# Fitting an antibody to a helical face of acylphosphatase

The target is an acylphosphatase from Gordonia sp., and the site on it poses a problem of mixed chemistry. Bulky tryptophans lie beside positively charged arginines, while acidic and amide side chains occupy much of the remaining surface. A binder has to cover the rings without stranding the polar groups, which give up water when they are buried. Every structure and binding effect described here is inferred by computation, and none has been observed in an experiment.

Target sequence: MSATQQRLTAWVHGHVQGVGFRWWTRSRALELGLVGYAANQADGRVLVVAEGPRADLDQLVDWLRNGNTPGQVTLVVDDFSVARRDLQGFHER

The starting design is an antibody Fv: VH: QVQLQQPGAELVKPGASVKLSCKASGYTLKYLAVNWVKQRPGQGLEWIGNIYPVISYTHYNEKFKNKATLTVDTSSSTAYMQLSSLTSDDSAVYYCANPLSKFGYWGQGTLVTVSA VL: DIVMTQAAPSVPVTPGESVSISCRSSKSLQRRNAPANLYWFLQRPGQSPQLLIYRVSYRASGVPDRFSGSGSGTAFTLRISRVEAEDVGVYYCLQERRGLLTFGAGTKLELK

Structure prediction before any mutation:
């Protein structure tokens, strides 16, 4: 792949558990060809980890922040790092 | 490699309903948002609506809100659009698609002909 | 609700020339920290639409580099350099905002 691979770690705040948000995130990530996962956190957040080209990761973050998501997103805190390339597919956890 | 398979044609009578199918292969439909698009002969593309399967999360173009009903059977990997109270204005090709994917998945379209 | 306008219904072109196709939105599609969700499709005669450009300027896989997209705000352009016979068809822009999609009316590219 000619595009540089990166790793997104995004913490999604709001009413985002039990509303289909992880499923929705998986659907969007698969449309972008990303690998990773969306996982419920004990404190009510959803953790989204994704790897792929930066442009596609930026689109995923935009959809998480500004898209018509299930539930209600109030804040997305995102971070980018070097891809570890240890992920396959995109899953709900 | 997602493929969206649609029947080639449907011939229907005015006033009736028709249920168009869109079968997905390549991965399970339950993670594929399915959009429906109308194109009358010689005319442009019109977005009808979409459905997110498992959560049954739907959005409709207001123009089609009372014309189209979107459903999904995840066990058969098939999305459906029912068109009601058919008139000649409903004669068109209807595509199912996932147009926002960077991969651009489109079915081949179903030609619906409404004639007496 | 957003209206997408492609002012030219058809554009005649001689093979080898360059052409630009315009698409305008009734409201700004500008997004914070991301390109607009603005797409270009080509529909060749008798075929399903084919994705050319996603998110304003990114070419889909397999699309030749003579296709390019640009724009921001309310105004977007698809440029085709060195037009070839296979480029004949109708070009549609598409926008997405908050789960709602709108196509432009299309611009037919005709060789002459």
């Amino acid at each position: 792949m000619s595009a540089t691979q990166q790793r997104l770690t995004a913490w999604v705040h709001g009413h985002v558990q039990g509303v289909g948000f992880r499923w929705w995130t998986r659907s969007r990530a698969l449309e972008l060809g990303l690998v990773g996962y969306a996982a419920n956190q004990a404190d009510g957040r959803v953790l989204v980890v994704a790897e792929g080209p930066r442009a596609d990761l930026d689109q995923l973050v935009d959809w998480l922040r500004n898209g018509n998501t299930p539930g209600q997103v109030t804040l997305v805190v995102d971070d980018f790092s070097v891809a570890r390339r240890d992920l396959q597919g995109f899953h709900e956890r | 490699q997602v493929q969206l398979q649609q029947p080639g044609a449907e011939l229907v009578k005015p006033g009736a309903s028709v249920k168009l199918s869109c079968k997905a292969s390549g991965y399970t439909l339950k993670y594929l948002a399915v959009n429906w698009v109308k194109q009358r002969p010689g005319q442009g593309l019109e977005w009808i609506g979409n459905i997110y399967p498992v959560i049954s999360y739907t959005h409709y173009n207001e123009k089609f809100k009372n014309k189209a009903t979107l459903t999904v059977d995840t066990s058969s990997s098939t999305a459906y659009m029912q068109l009601s109270s058919l008139t000649s204005d409903d004669s068109a090709v209807y595509y199912c698609a996932n147009p926002l994917s960077k991969f651009g998945y489109w079915g081949q379209g179903t030609l619906v002909t409404v004639s007496a | 609700d957003i209206v997408m306008t492609q002012a030219a219904p058809s554009v005649p072109v001689t093979p080898g020339e360059s052409v630009s196709i315009s698409c305008r939105s009734s409201k700004s599609l500008q997004r914070r920290n991301a390109p607009a969700n603005l797409y270009w499709f080509l529909q060749r005669p008798g075929q399903s639409p084919q994705l050319l450009i996603y998110r304003v300027s990114y070419r889909a896989s397999g699309v030749p580099d003579r296709f390019s997209g640009s724009g921001s705000g309310t105004a977007f352009t698809l440029r085709i350099s060195r037009v070839e016979a296979e480029d004949v068809g109708v070009y549609y822009c598409l926008q997405e905002r908050r789960g709602l999609l709108t196509f432009g009316a299309g611009t037919k590219l005709e060789l002459k």

The prefixes H: and L: mark the binder's heavy and light chains, and residues without a prefix belong to the target. Numbering runs sequentially along each chain and follows no antibody scheme.

The site consists mainly of two helical stretches, W23 to L32 and A55 to N66, with a loop at N68 to P70. The heavy chain covers the first stretch and the loop, and the light chain meets the second. Each step makes one or two swaps in the working design, the best design found up to that point.

## The acidic helix and the heavy-chain loops

Step 1. Carrying L:R55N, the binder is predicted to bind about as well as the working design. In CDR-L2, L:R55 forms a salt bridge with D56 and rests against Q59. Asparagine gives up the charge pair and hydrogen bonds to Q59, while new hydrogen bonds appear from L:N37 to Q59 and from L:E96 to W63. These may offset the loss, or the salt bridge may be worth little to begin with. The arginine stays.

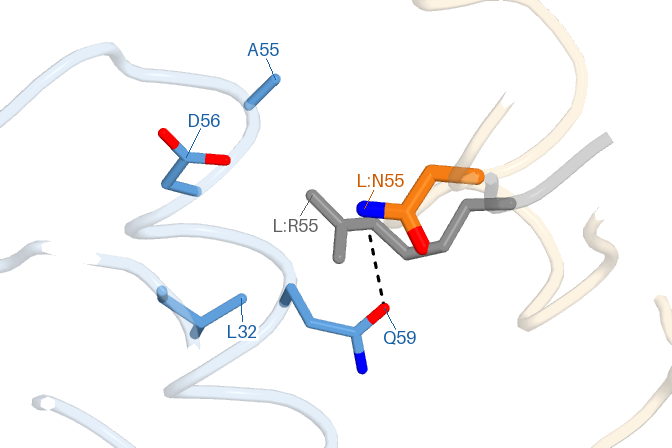
The L:R55N swap near A55, D56 and Q59, with the old side chain in gray, the new one in orange and target residues in blue. These views use one predicted model apiece and draw its polar contacts as dashes; the text goes by what most predictions agree on, which may be fewer bonds.

Step 2. With H:Y52D and L:R31N together, predicted binding suffers badly. H:Y52, in CDR-H2, lies against W23, W24 and R28 and hydrogen bonds to R28. L:R31, in CDR-L1, forms a salt bridge with D62. The variant yields no reliable bound structure, so its contacts are unknown. Aspartate could in principle pair with R28, but it cannot cover tryptophans as a ring does, and asparagine lacks the charge to pair with D62. Either change could be responsible, and both are dropped.

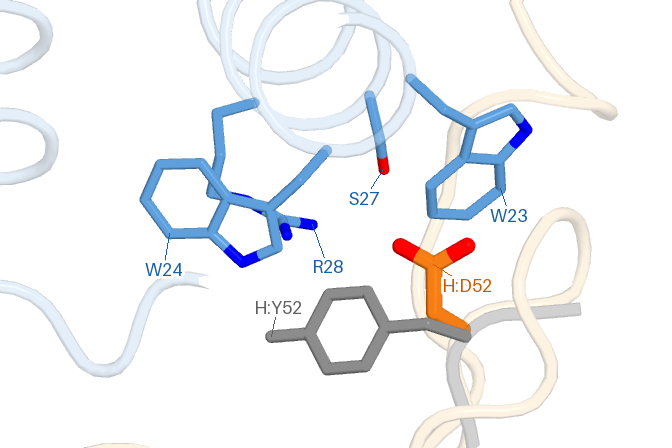
H:Y52D laid onto the working design's pose, beside W23, W24, S27 and R28.

Step 3. The pair H:N98Y and L:E96M gives a modelled interaction far weaker than that of the working design. H:N98, in CDR-H3, sits against E31 and hydrogen bonds to it, whereas L:E96, in CDR-L3, only grazes W63. The variant cannot be placed on the target with confidence. A tyrosine may be too large for the space by E31, though the methionine could also disturb its own loop. Neither is kept.

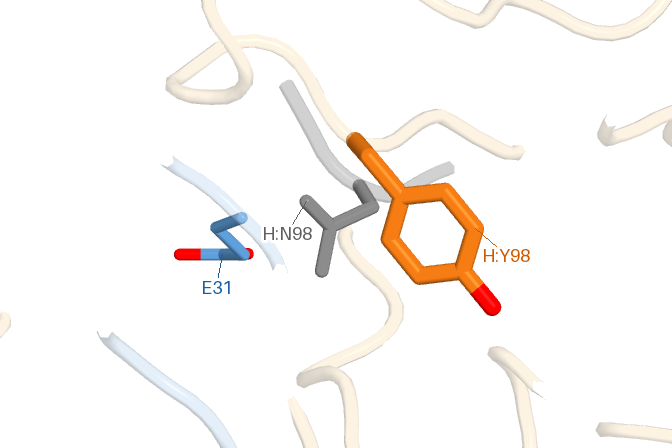
The H:N98Y swap next to E31.

Step 4. Combining H:K102R with L:L100P seems to hurt predicted binding severely. H:K102 ties CDR-H3 to both helices: its backbone hydrogen bonds to the backbone of E31, and it packs against L32 and forms a salt bridge with D56. L:L100 has no lasting contact with the target. Again, no trustworthy complex emerges. Arginine keeps the charge but has a broader tip, and proline restricts the backbone and could reshape CDR-L3. The two effects cannot be separated, and the working design stands.

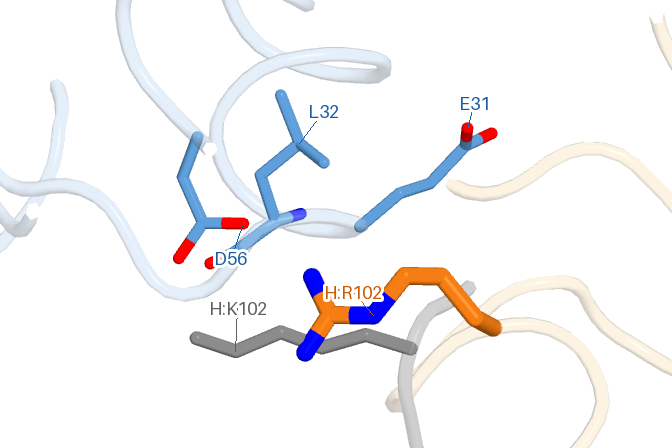
The H:K102R swap among E31, L32 and D56.

## Around the tryptophans

Step 5. Carrying H:I55M, the binder is greatly impaired in predicted binding. H:I55 joins its CDR-H2 neighbors H:P53 and H:V54 in packing against W23, and with methionine there the model finds no dependable binding arrangement. Both side chains are hydrophobic, so greasiness alone appears insufficient. Isoleucine is compact and branches close to the backbone, which may give it a fit that the longer, more flexible methionine cannot reproduce. Isoleucine is retained.

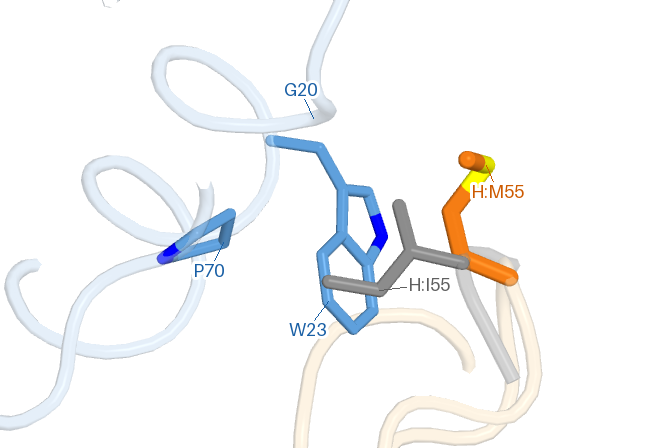
The H:I55M swap near G20, W23 and P70.

Step 6. As for H:Y52F, computed binding is essentially unaffected. Removing the hydroxyl removes the hydrogen bond to R28. The ring still lies against W24 and R28 but no longer against W23, and the backbone hydrogen bond from H:K30 to W23 also disappears. That these losses cost so little suggests that the ring matters more than its hydroxyl. With no clear gain, the working design keeps tyrosine.

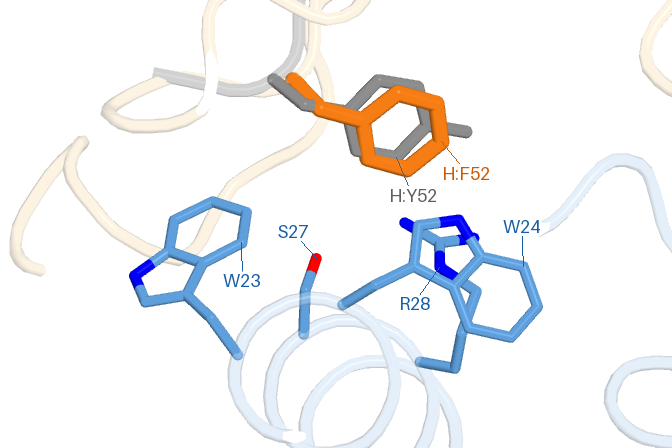
The H:Y52F swap beside W23, W24, S27 and R28.

Step 7. With H:I55Q, the binder forms a much weaker predicted interaction than the working design does. Where isoleucine packs against W23, glutamine leaves the complex without a credible pose. Its polar amide is a poor substitute for a hydrocarbon surface, but polarity cannot explain why methionine fares badly too. Both replacements are longer and lack isoleucine's branch near the backbone, so shape is the likelier common cause. The swap is discarded.

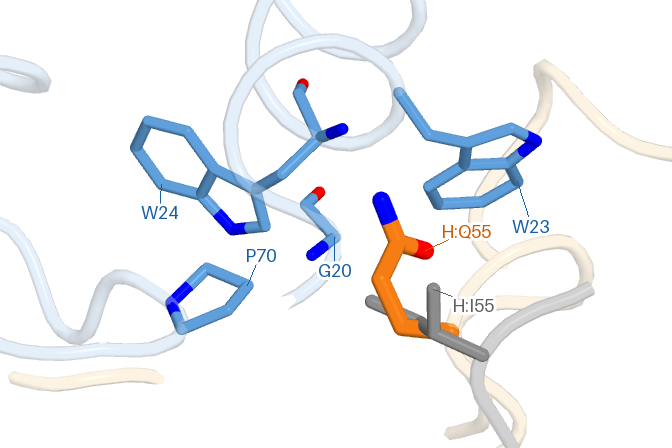
H:I55Q laid onto the working design's pose, near G20, W23, W24 and P70.

## The light chain at Q59 and W63

Step 8. L:N37Q seems not to matter for predicted binding. The asparagine, in CDR-L1, only brushes Q59 and W63. Glutamine, longer by a methylene group, hydrogen bonds to Q59 and packs against W63. The extra contacts bring no clear benefit, perhaps because ordering a flexible side chain and stripping its water cost about as much as they return. Asparagine remains.

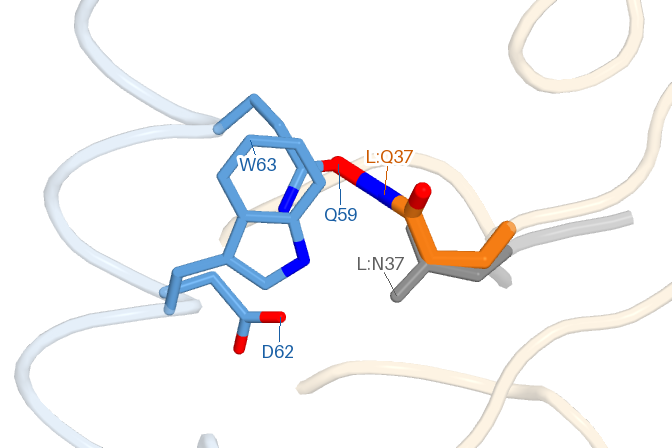
The L:N37Q swap facing Q59, D62 and W63.

## The arginines and the N68 loop

Step 9. Carrying H:Y31D and H:Y57F, the binder improves on the working design in predicted binding. In CDR-H1, H:Y31 lies against W23, R26 and L30 and hydrogen bonds to R26. Aspartate gives up the packing on W23 and R26 but forms a salt bridge with R26, while keeping the L30 contact and the backbone hydrogen bond to S27.

In CDR-H2, H:Y57 hydrogen bonds to N68 and to the backbone of N68 and T69, and it packs against T69 and P70. Phenylalanine loses those hydrogen bonds and packs along all of N68, T69 and P70. The gain could come from the new charge pair, from a better seated ring, or from both. Both swaps enter the working design.

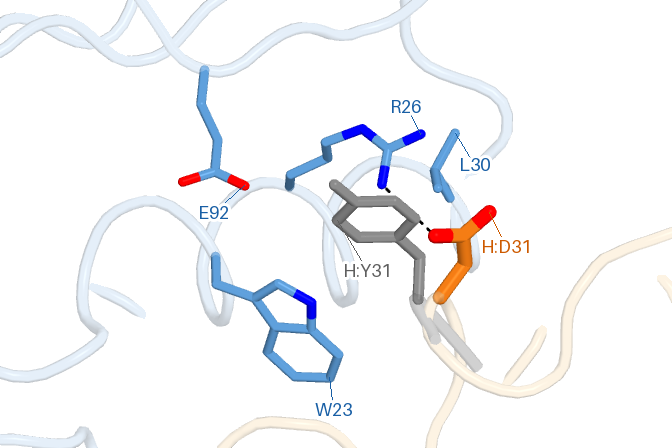
The H:Y31D swap near W23, R26, L30 and E92.

Step 10. When H:Y52F is made in this new background, predicted binding improves. Here the tyrosine packs against W23 and W24 but has no hydrogen bond to R28. Phenylalanine keeps both tryptophan contacts and adds packing against R28, whose flat, charged end suits an aromatic face. The hydroxyl has apparently lost its partner, which may be why removing it helps now and makes no difference in step 6. A swap's value can depend on its surroundings, and this time it is carried forward.

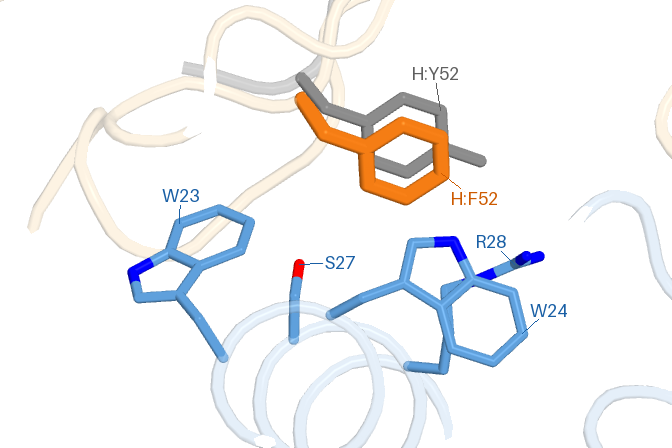
The H:Y52F swap in the updated design, with W23, W24, S27 and R28.

Step 11. H:F57P makes the modelled interaction far weaker than that of the working design. The phenylalanine now spans W24, N68, T69 and P70, while proline holds no steady contact with the target. Elsewhere, L:A34 gains packing on D62 and L:R98 a backbone hydrogen bond to N68, but L:E96 loses its hydrogen bond to W63. Proline probably lacks the reach of either aromatic residue and may also distort CDR-H2. Phenylalanine stays.

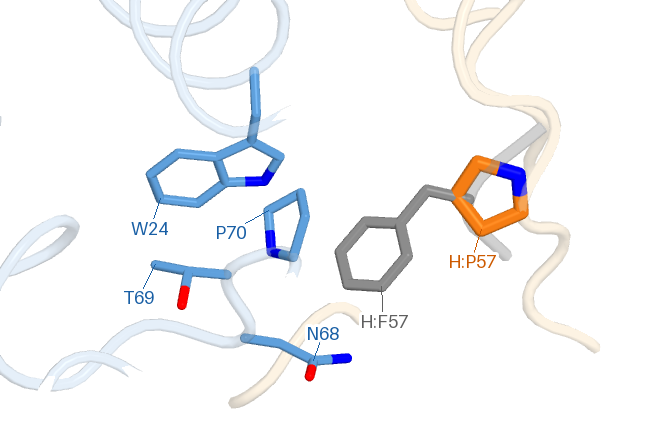
The H:F57P swap beside W24, N68, T69 and P70.

## Along the helix from R26 to E31

Step 12. Together, H:D31I and H:S101H seem to hurt predicted binding. Isoleucine packs against R26 and L30 and preserves the backbone hydrogen bond to S27, but it cannot form the salt bridge. In CDR-H3, histidine rests against E31 as serine does, while nearby H:F103 loses contact with G33. The missing charge pair is a plausible cause, although the bulkier histidine may contribute. Neither swap is adopted.

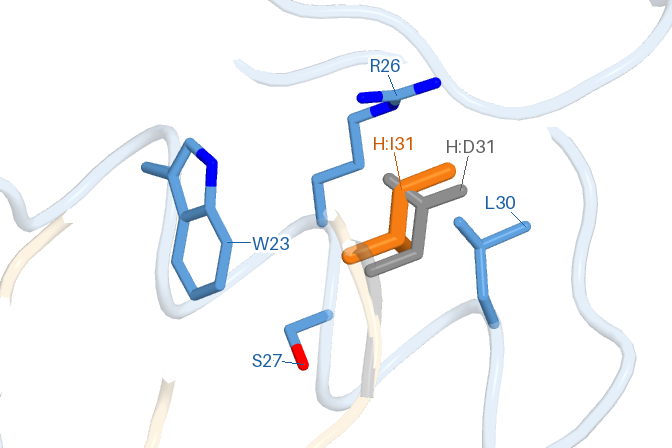
The H:D31I swap near W23, R26, S27 and L30.

Step 13. Carrying H:A33Q, the binder is predicted to bind better than the working design. The alanine, in CDR-H1, scarcely reaches S27 and E31. Glutamine extends far enough to pack against E31 and hydrogen bond to it, likely filling unused space with a donor suited to the carboxylate. The gain comes even though L:R55 loses its salt bridge with D56, which agrees with step 1 in suggesting that this pair is dispensable. Glutamine joins the working design.

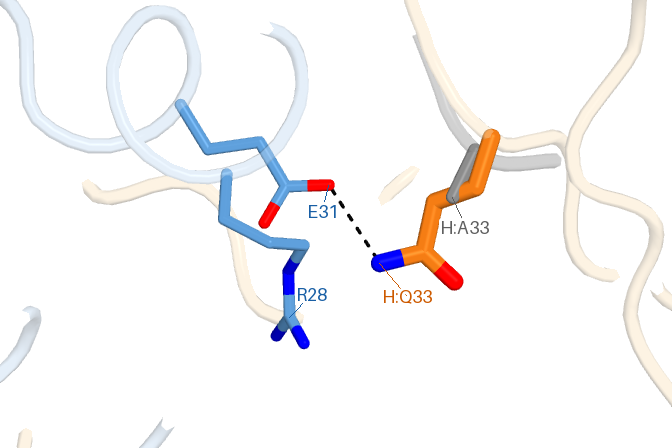
The H:A33Q swap near R28 and E31.

## The CDR1 loops and CDR-H3

Step 14. With L:N37S, computed binding is much the same. In the current working design, the asparagine hydrogen bonds to Q59 and D62. The shorter serine makes only glancing contact with Q59 and W63, and H:D31 also loses its packing on L30. Since neither lengthening nor shortening this side chain has a clear effect, its hydrogen bonds probably add little. The working design is unchanged.

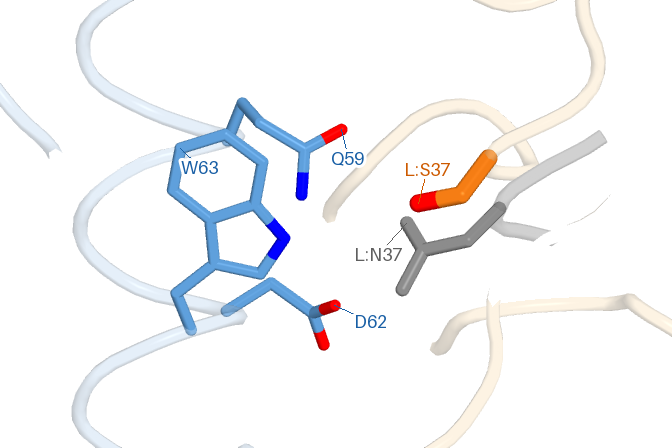
The L:N37S swap facing Q59, D62 and W63.

Step 15. Given H:T28D, the binder forms a weaker predicted interaction than the working design does. Neither threonine nor aspartate at this CDR-H1 position holds a contact with the target, and the only other change is a new hydrogen bond from L:R98 to the backbone of N66. The contacts do not explain the decline. Threonine is kept.

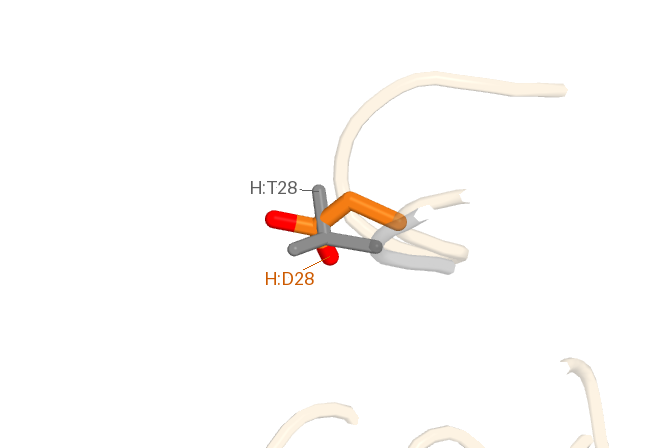
The H:T28D swap, with no target residue close enough to be drawn.

Step 16. H:S101A seems to make little difference to predicted binding. Serine packs against E31 and hydrogen bonds to its backbone, whereas alanine keeps only the packing, so the hydroxyl appears optional. H:F103 again loses contact with G33, which suggests that this loss alone does not account for the decline in step 12. Serine stays.

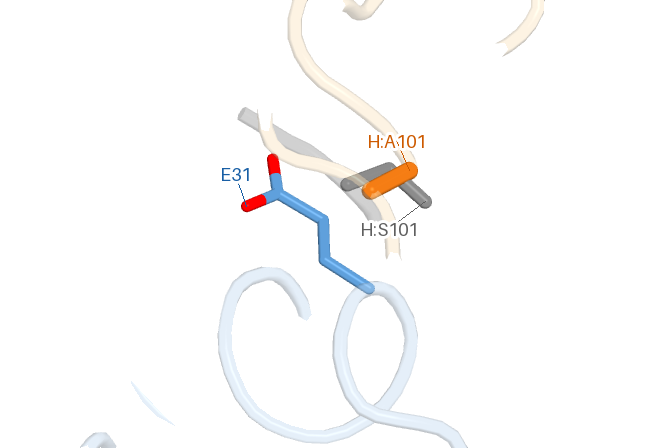
The H:S101A swap next to E31.

## The assembled interface

The best design is the one reached in step 13. It carries H:Y31D, H:A33Q, H:Y52F and H:Y57F, with the light chain unchanged. Its interface is modelled with confidence, and its predicted binding is far better than that of the starting design.

Its sequences are: VH: QVQLQQPGAELVKPGASVKLSCKASGYTLKDLQVNWVKQRPGQGLEWIGNIFPVISFTHYNEKFKNKATLTVDTSSSTAYMQLSSLTSDDSAVYYCANPLSKFGYWGQGTLVTVSA VL: DIVMTQAAPSVPVTPGESVSISCRSSKSLQRRNAPANLYWFLQRPGQSPQLLIYRVSYRASGVPDRFSGSGSGTAFTLRISRVEAEDVGVYYCLQERRGLLTFGAGTKLELK

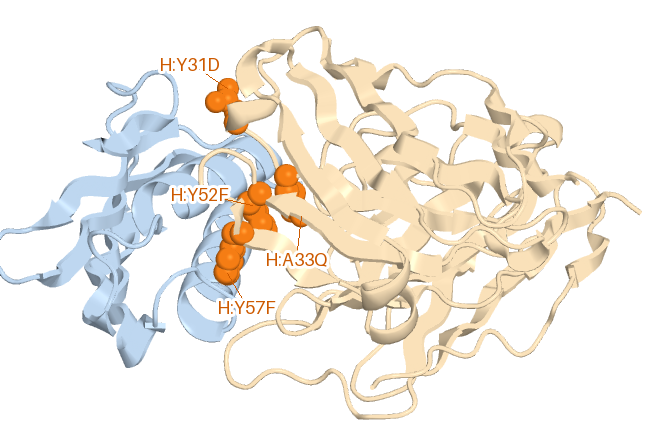
The whole final complex, with the target in pale blue, the binder in pale orange and the side chains that differ from the start as orange spheres.

## What this target wants from a binder

The predictions favor a closely fitted hydrophobic CDR-H2 over W23, W24 and the N68 loop. That means a phenylalanine ring at H:52, an aromatic ring at H:57 and a branched isoleucine at H:55, alongside H:P53 and H:V54. Tyrosine hydroxyls appear unnecessary here.

Next to that patch, they favor polar partners matched to the target's charges. Glutamine at H:33 supplies a hydrogen bond to E31. Aspartate at H:31 pairs with R26, though its benefit is seen only in combination with another swap. H:N98 at E31, H:K102 at D56 and L:R31 at D62 are sensible to preserve, with the caveat that each is changed only as part of a pair. L:37, L:55 and H:101 tolerate the modest polar or small replacements tried.

The predictions disfavor long, flexible side chains at H:55, proline at H:57 and aspartate at H:28. They also give no reason to add hydrogen bonds for their own sake, since the gains come where shape and chemistry together suit the target surface.